Substitutions in an antibody Fv designed against a Leptospira DUF3293 protein

The target is a DUF3293 domain-containing protein from Leptospira ognonensis.

Target sequence: MADIKSYYLATNYKVAVFTLPIRIGQIHPELEALLLSYGHTQWCYLTSWNPRSQWQELETNQSRNKELLSMIEETPSYKVFPGVGESPDGDWSEESFLILGMDEKAGYRLAVKFEQNAFVCGEKGSVAKLVMTELS

Starting heavy and light chains, each numbered sequentially: VH: QVQLQQSGAELVKPGASVKLSCKASGYNVTYLNIQWVKQRPGQGLEWIGEIDMGKGKTNYNQKFKGKATLTVDTSSSTAYMQLSSLTSEDSAVYYCANQMKDRFYWGQGTTLTVSS VL: DVVMTQTPLSLPVSLGDQASISCRSSQSLLSSNGNNYLHWYLQKPGQSPKLLIYKGSNRKSGVPDRFSGSGSGTDFTLKISRVEAEDLGVYFCSQALKRPLTFGGGTKLEIK

Folding the sequences together gives this model.
Amino acid sequence: MADIKSYYLATNYKVAVFTLPIRIGQIHPELEALLLSYGHTQWCYLTSWNPRSQWQELETNQSRNKELLSMIEETPSYKVFPGVGESPDGDWSEESFLILGMDEKAGYRLAVKFEQNAFVCGEKGSVAKLVMTELS
Amino acid sequence: QVQLQQSGAELVKPGASVKLSCKASGYNVTYLNIQWVKQRPGQGLEWIGEIDMGKGKTNYNQKFKGKATLTVDTSSSTAYMQLSSLTSEDSAVYYCANQMKDRFYWGQGTTLTVSS
Amino acid sequence: DVVMTQTPLSLPVSLGDQASISCRSSQSLLSSNGNNYLHWYLQKPGQSPKLLIYKGSNRKSGVPDRFSGSGSGTDFTLKISRVEAEDLGVYFCSQALKRPLTFGGGTKLEIK
């Protein structure tokens, strides 16, 4: 039986300014360089699309991401880049954000607020990791 | 991948009700949204509605409100559609399908024949 | 509701012919993100529908390259460059932009 975790592990976490996607379990050279250039050591990759992995109309998903972005921007020190989480085939995608300066705890609070089953985060020099949330 | 197994063909009389089932496997069902589609010969496909397997929330096509009732039994991983007050217009193949993140995964269909 | 109009309803062909199927929507399916929320399915006799083309022009993994989708906004076309026996069946377009989800009336591809 496939676990939803395996879907997140297989996802390509694309960022508009990168040539290669972020992959869980790997260090991403372009991300390392970007962190250095902005003086940040922590990052998160978040979306608010499709809460609880339930499909939503595009307009709803876009409105949810506008709200998520607004909340991220309440912290001026964060640096935000547009991204897209994408299936291996490319036939599924969710508009997302890479947020430099956001620690795992802050990312977790936003993921739970937007009913996301998981998000991705990491630290400079370390592999990207998947964080599963506990939604109740 | 998600697998959807639908109940067998039904032959029923006008005015009766019928309950069709759709059992999901191969995935944690609390993450599934089960959609129901009607296909009459020569009429194409009509979306009936959907149900969130985890929370039981439904959305219906307005055309099918009062005709179709969608429910779920999470302990058996089974979605149900009850069709009431059957007429010959309800004779069709009915599909359940899952659209989780990227596309529809279709069940095999259940043929309903309403005949006096 | 978004109305999907599909033509032709029946398309008799000889094996090896090119086939072309049109799908038109009553509202634009092109979103501000640049994607067209239009999909193509094939339903072979006795089978459930199977996804062929997603978001207007993208082939699903495992779909032969003789299938291509084109168009944007309200007008979409599915082409099969060389029809094979396994391609016979009913083709449907669908929109995935708004509820209720709606489908074209279908095109039966059959041997003449």

None of these binders has been made or tested, and all structures and binding effects are predictions.

In the presence of proline in place of heavy Gly26, aspartate in place of heavy Leu32 and asparagine in place of light Leu97, predicted binding appears greatly diminished. The original residues, respectively, graze target Met1 and Ala2, graze target Gln54 and pack against target Leu58. The variant has no reliable pose, so the cause is unclear, and the starting sequence remains the working design.

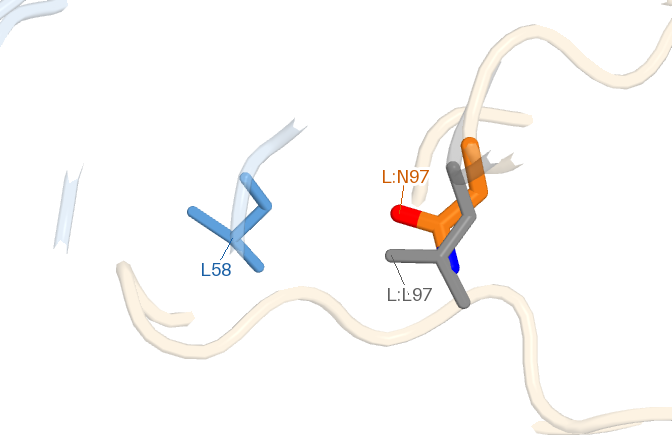
Asparagine (orange) in place of light Leu97 (gray), overlaid on the earlier pose, with target Leu58 (blue). The close-ups each come from a single predicted structure, whose polar contacts are dashed; a bond that most other predictions lack is treated as absent in the text.

Isoleucine in place of heavy Tyr27, with serine in place of both heavy Thr30 and heavy Gly54, sharply reduces predicted binding. In the working design, Tyr27 rests on target Ala2 and Tyr7, the Thr30 backbone hydrogen-bonds to target Arg52, and Gly54 lies just beside that arginine. Removing the aromatic ring or crowding the glycine site could be responsible, but the variant cannot be placed with confidence.

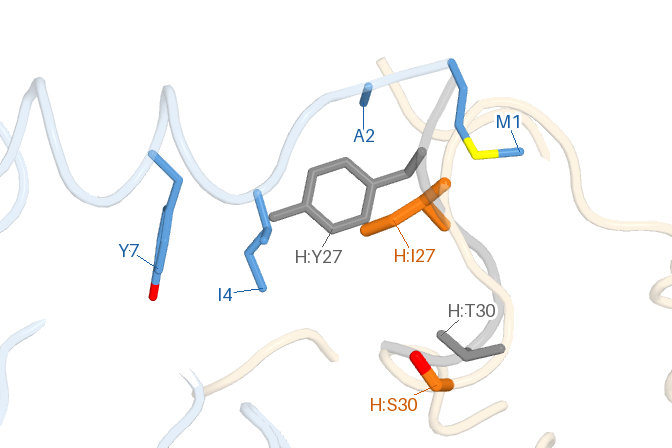
Isoleucine in place of heavy Tyr27 and serine in place of heavy Thr30, with target Met1, Ala2, Ile4 and Tyr7.

Should arginine be adopted in place of heavy Gln99, the target is expected to be held more tightly. Both side chains pack against target Trp55, so the contacts alone do not explain the gain. A plausible reason is that the flat, positively charged end of arginine suits the electron-rich tryptophan ring. Heavy Arg99 enters the working design.

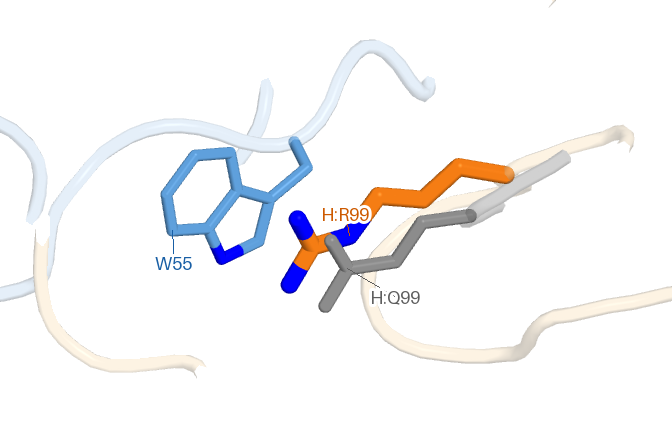
Arginine in place of heavy Gln99, with target Trp55.

With phenylalanine in place of heavy Met100 and alanine in place of light Ser31, the prediction puts the variant above the working design. Phenylalanine keeps methionine's contacts with target Ile4 and Tyr7 and also reaches target Ser53, while heavy Asp102 gains a hydrogen bond to target Trp55. Light position 31 only brushes target Leu58 in either form. The ring may fill this largely nonpolar site better, although its effect is not isolated. Both substitutions are kept.

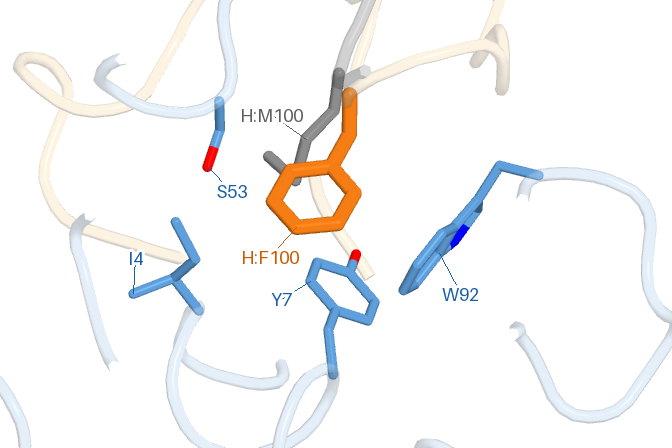
Phenylalanine in place of heavy Met100, with target Ile4, Tyr7, Ser53 and Trp92.

In the variant with methionine in place of heavy Phe100 and aspartate in place of light Ala31, the modelled bond with the target is weaker than in the working design. Methionine gives up the contact with target Ser53. Aspartate packs against target Leu58 but brings a negative charge close to target Glu95, and neighboring light Ser32 loses its hydrogen bond to target Gln62. Poorer packing and repulsion may both contribute.

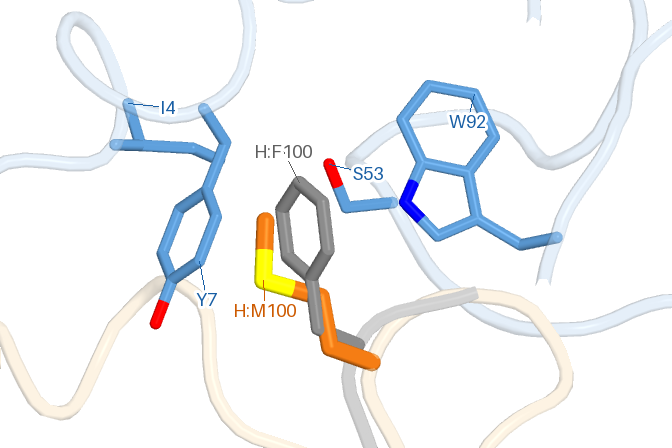
Methionine in place of heavy Phe100, with target Ile4, Tyr7, Ser53 and Trp92.

Against the target, the form with methionine in place of heavy Lys101 is predicted to perform worse than the working design. Lysine packs against target Trp92 and Glu94, forms a salt bridge with that glutamate, and shares a backbone hydrogen bond with target Ser53. Methionine retains only the Trp92 contact. This single substitution suggests that the site needs a positive tip as well as a long nonpolar stem.

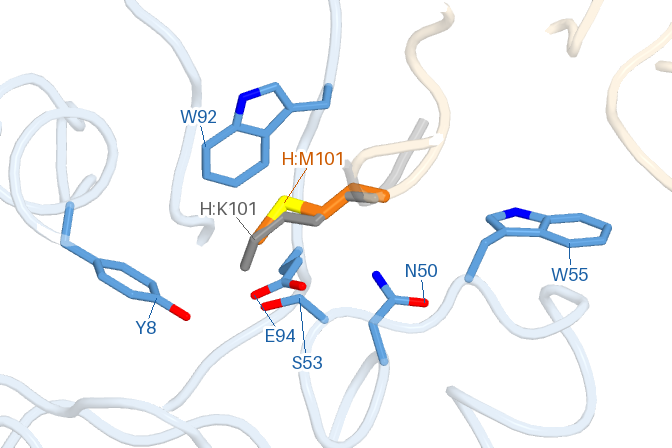
Methionine in place of heavy Lys101, with target Tyr8, Asn50, Ser53, Trp55, Trp92 and Glu94.

In the presence of glutamine in place of heavy Arg99 and methionine in place of heavy Phe100, computed binding appears diminished. Glutamine still lies against target Trp55, but methionine again misses target Ser53, and the hydrogen bonds from heavy Thr30 to target Arg52 and from heavy Asp102 to target Trp55 disappear. The result supports keeping Arg99 and Phe100 without separating their contributions.

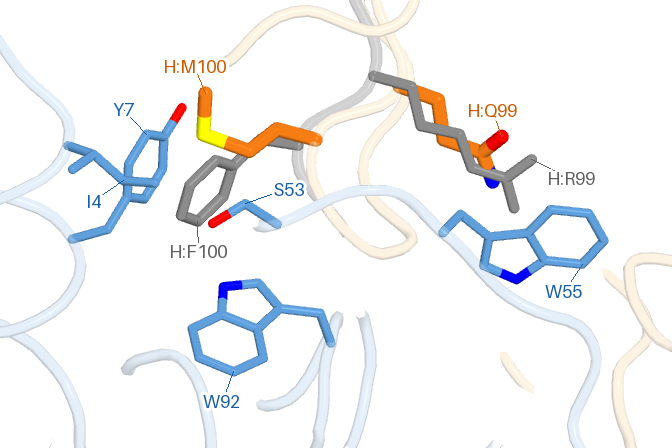
Glutamine in place of heavy Arg99 and methionine in place of heavy Phe100, with target Ile4, Tyr7, Ser53, Trp55 and Trp92.

In this binder, valine in place of light Ala31 and alanine in place of light Ser32 together reduce predicted binding. Valine makes fuller contact with target Leu58, but alanine lacks the hydroxyl that serine offers to target Gln62 and makes no lasting contact. The added packing apparently does not offset the lost hydrogen bond.

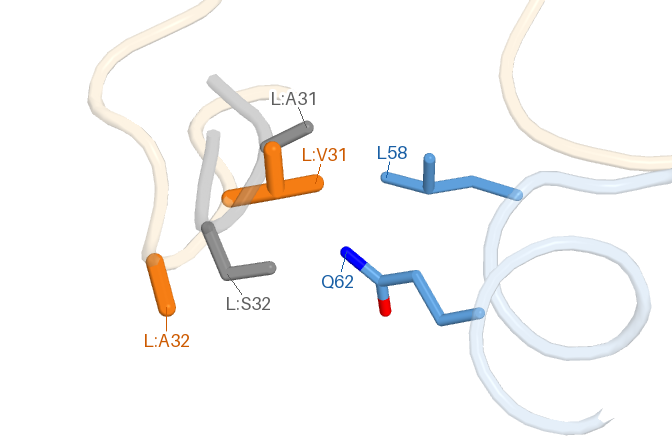
Valine in place of light Ala31 and alanine in place of light Ser32, with target Leu58 and Gln62.

Should lysine be adopted in place of heavy Gly54, aspartate in place of heavy Lys55 and methionine in place of heavy Lys101, the target is expected to be held more weakly. The new Lys54 merely skims target Leu135 and Ser136. Asp55 turns a like-charge approach to target Arg52 into a salt bridge but forfeits the bridge to target Glu115. Met101 packs against target Tyr7, Trp92 and Glu94 without lysine's charge pairing. Since Met101 is unfavorable alone, the effect of the other two substitutions remains uncertain.

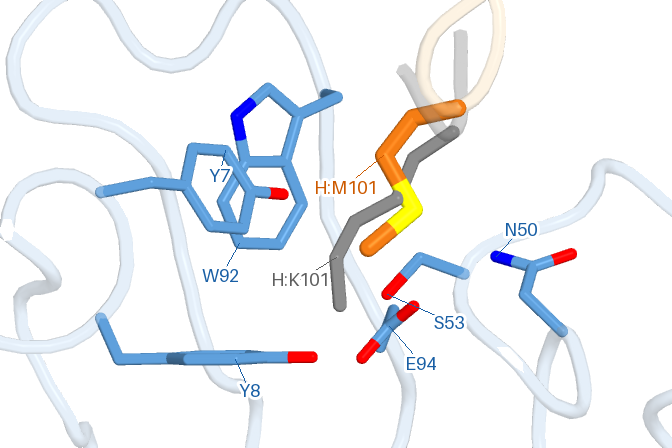
Methionine in place of heavy Lys101, with target Tyr7, Tyr8, Asn50, Ser53, Trp92 and Glu94.

With serine in place of heavy Asn33, threonine in place of light Lys55 and methionine in place of light Ala96, the prediction puts the variant below the working design. Serine loses asparagine's hydrogen bond and packing with target Gln54, and threonine loses lysine's hydrogen bond to target Ser93. Methionine, like alanine, scarcely reaches target Trp55. The two shortened polar side chains probably fall short of their partners, although the heavy Tyr31 and Leu32 backbones gain bonds to target Gln54.

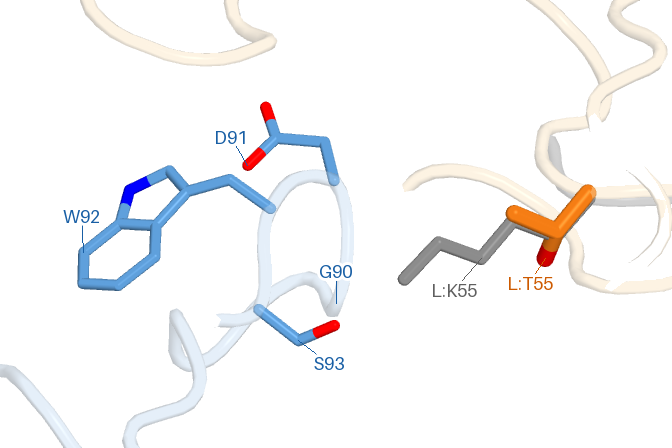
Threonine in place of light Lys55, with target Gly90, Asp91, Trp92 and Ser93.

In the variant with phenylalanine in place of both heavy Tyr31 and light Ala96, and glutamine in place of light Arg99, the modelled bond with the target is stronger than in the working design. Heavy Phe31 preserves the packing on target Ile4 and Asn117, and the light Phe96 backbone gains a hydrogen bond to target Trp55. Light Gln99 drops arginine's bond to the Trp55 backbone but keeps the Trp55 packing and the backbone bond to target Glu57. Elsewhere, new hydrogen bonds reach target Asp89 and Gly90, and heavy Asp52 replaces heavy Asn33 in bonding to target Gln54. All three substitutions are carried forward, with the credit unresolved.

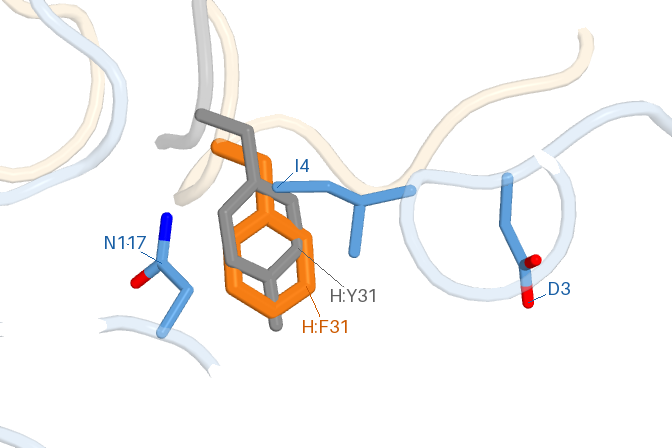
Phenylalanine in place of heavy Tyr31, with target Asp3, Ile4 and Asn117.

Against the target, the form with aspartate in place of heavy Lys55 and arginine in place of light Gln99 is predicted to perform far worse than the working design. Aspartate again trades the salt bridge with target Glu115 for one with target Arg52, while light Arg99 regains its bond to the target Trp55 backbone. Heavy Thr30 loses its hydrogen bond to target Arg52, and heavy Phe100 loses contact with target Tyr8. Locally attractive pairings may come at the cost of the wider fit, and either substitution could be responsible.

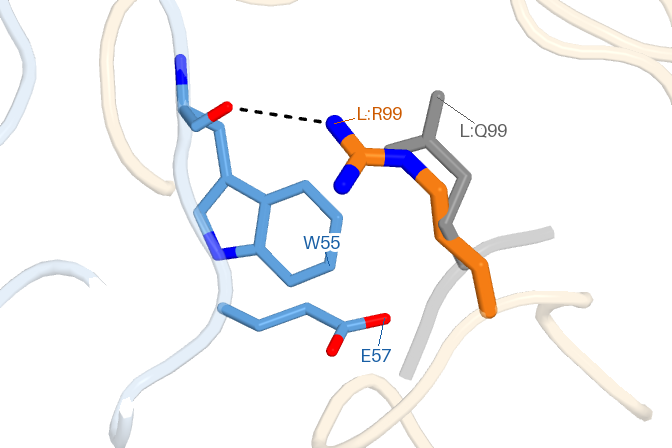
Arginine in place of light Gln99, with target Trp55 and Glu57.

In the presence of phenylalanine in place of heavy Asn28, predicted binding appears greatly diminished. The asparagine has no steady contact with the target and the variant has no dependable pose, so contacts offer no explanation. A bulky nonpolar ring may disturb the loop that carries heavy Tyr27 and Thr30.

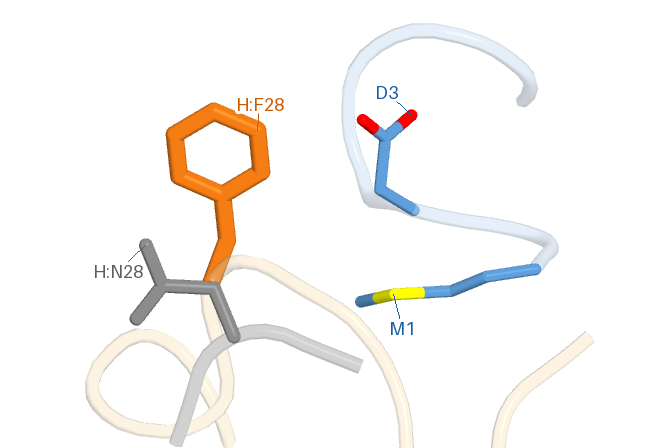
Phenylalanine in place of heavy Asn28, overlaid on the earlier pose, with target Met1 and Asp3.

In this binder, tyrosine in place of heavy Phe31 and alanine in place of light Phe96 together boost predicted binding. Tyrosine packs on the same target residues, Ile4 and Asn117, alanine gives up the backbone bond to target Trp55, and heavy Asp102 shifts from target Trp92 to Trp55. These contacts do not clearly explain the gain. Both reversions are kept, leaving light Gln99 as the only survivor of its original trio, which implies that it is favorable in its own right.

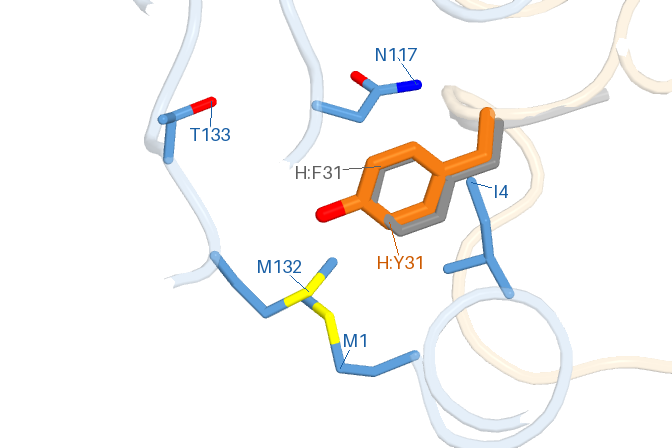
Tyrosine in place of heavy Phe31, with target Met1, Ile4, Asn117, Met132 and Thr133.

This design is the best overall, with a confidently modelled interface and predicted binding far better than at the start. It differs from the starting Fv by heavy Arg99 and Phe100 and light Ala31 and Gln99.

Final sequences: VH: QVQLQQSGAELVKPGASVKLSCKASGYNVTYLNIQWVKQRPGQGLEWIGEIDMGKGKTNYNQKFKGKATLTVDTSSSTAYMQLSSLTSEDSAVYYCANRFKDRFYWGQGTTLTVSS VL: DVVMTQTPLSLPVSLGDQASISCRSSQSLLASNGNNYLHWYLQKPGQSPKLLIYKGSNRKSGVPDRFSGSGSGTDFTLKISRVEAEDLGVYFCSQALKQPLTFGGGTKLEIK

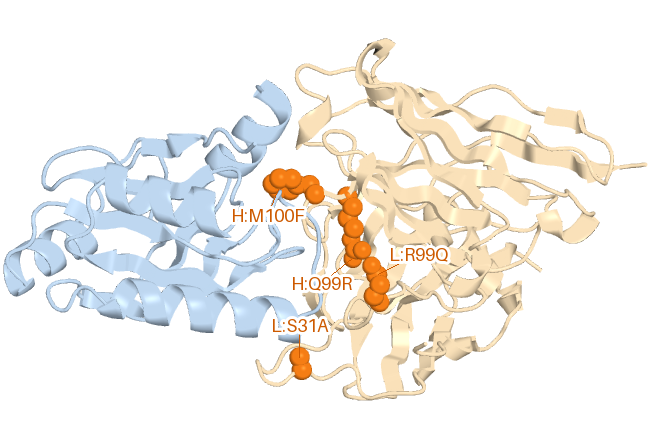
The final complex, with the target in pale blue, the binder in pale orange and side chains that differ from the start as orange spheres.

For this target, the predictions favor an interface built around heavy positions 99 to 101. They prefer arginine at 99 against target Trp55, an aromatic ring at 100 against target Ile4, Tyr7, Tyr8, Ser53 and Trp92, and lysine at 101 to pair with target Glu94. Neutral glutamine suits light position 99, beside target Trp55 and Glu57.

Around this core, the predictions support keeping tyrosine at heavy 31, lysine at heavy 55 for target Glu115, a hydroxyl at light 32 for target Gln62, and lysine at light 55 for target Ser93. Alanine suffices at light 31 and 96. These preferences are less certain because they come from combined substitutions. The models disfavor methionine at heavy 101, phenylalanine at heavy 28 and, more tentatively, aspartate at heavy 55 or light 31. They also argue for caution along heavy positions 26 to 30, where every variant tried loses its reliable pose.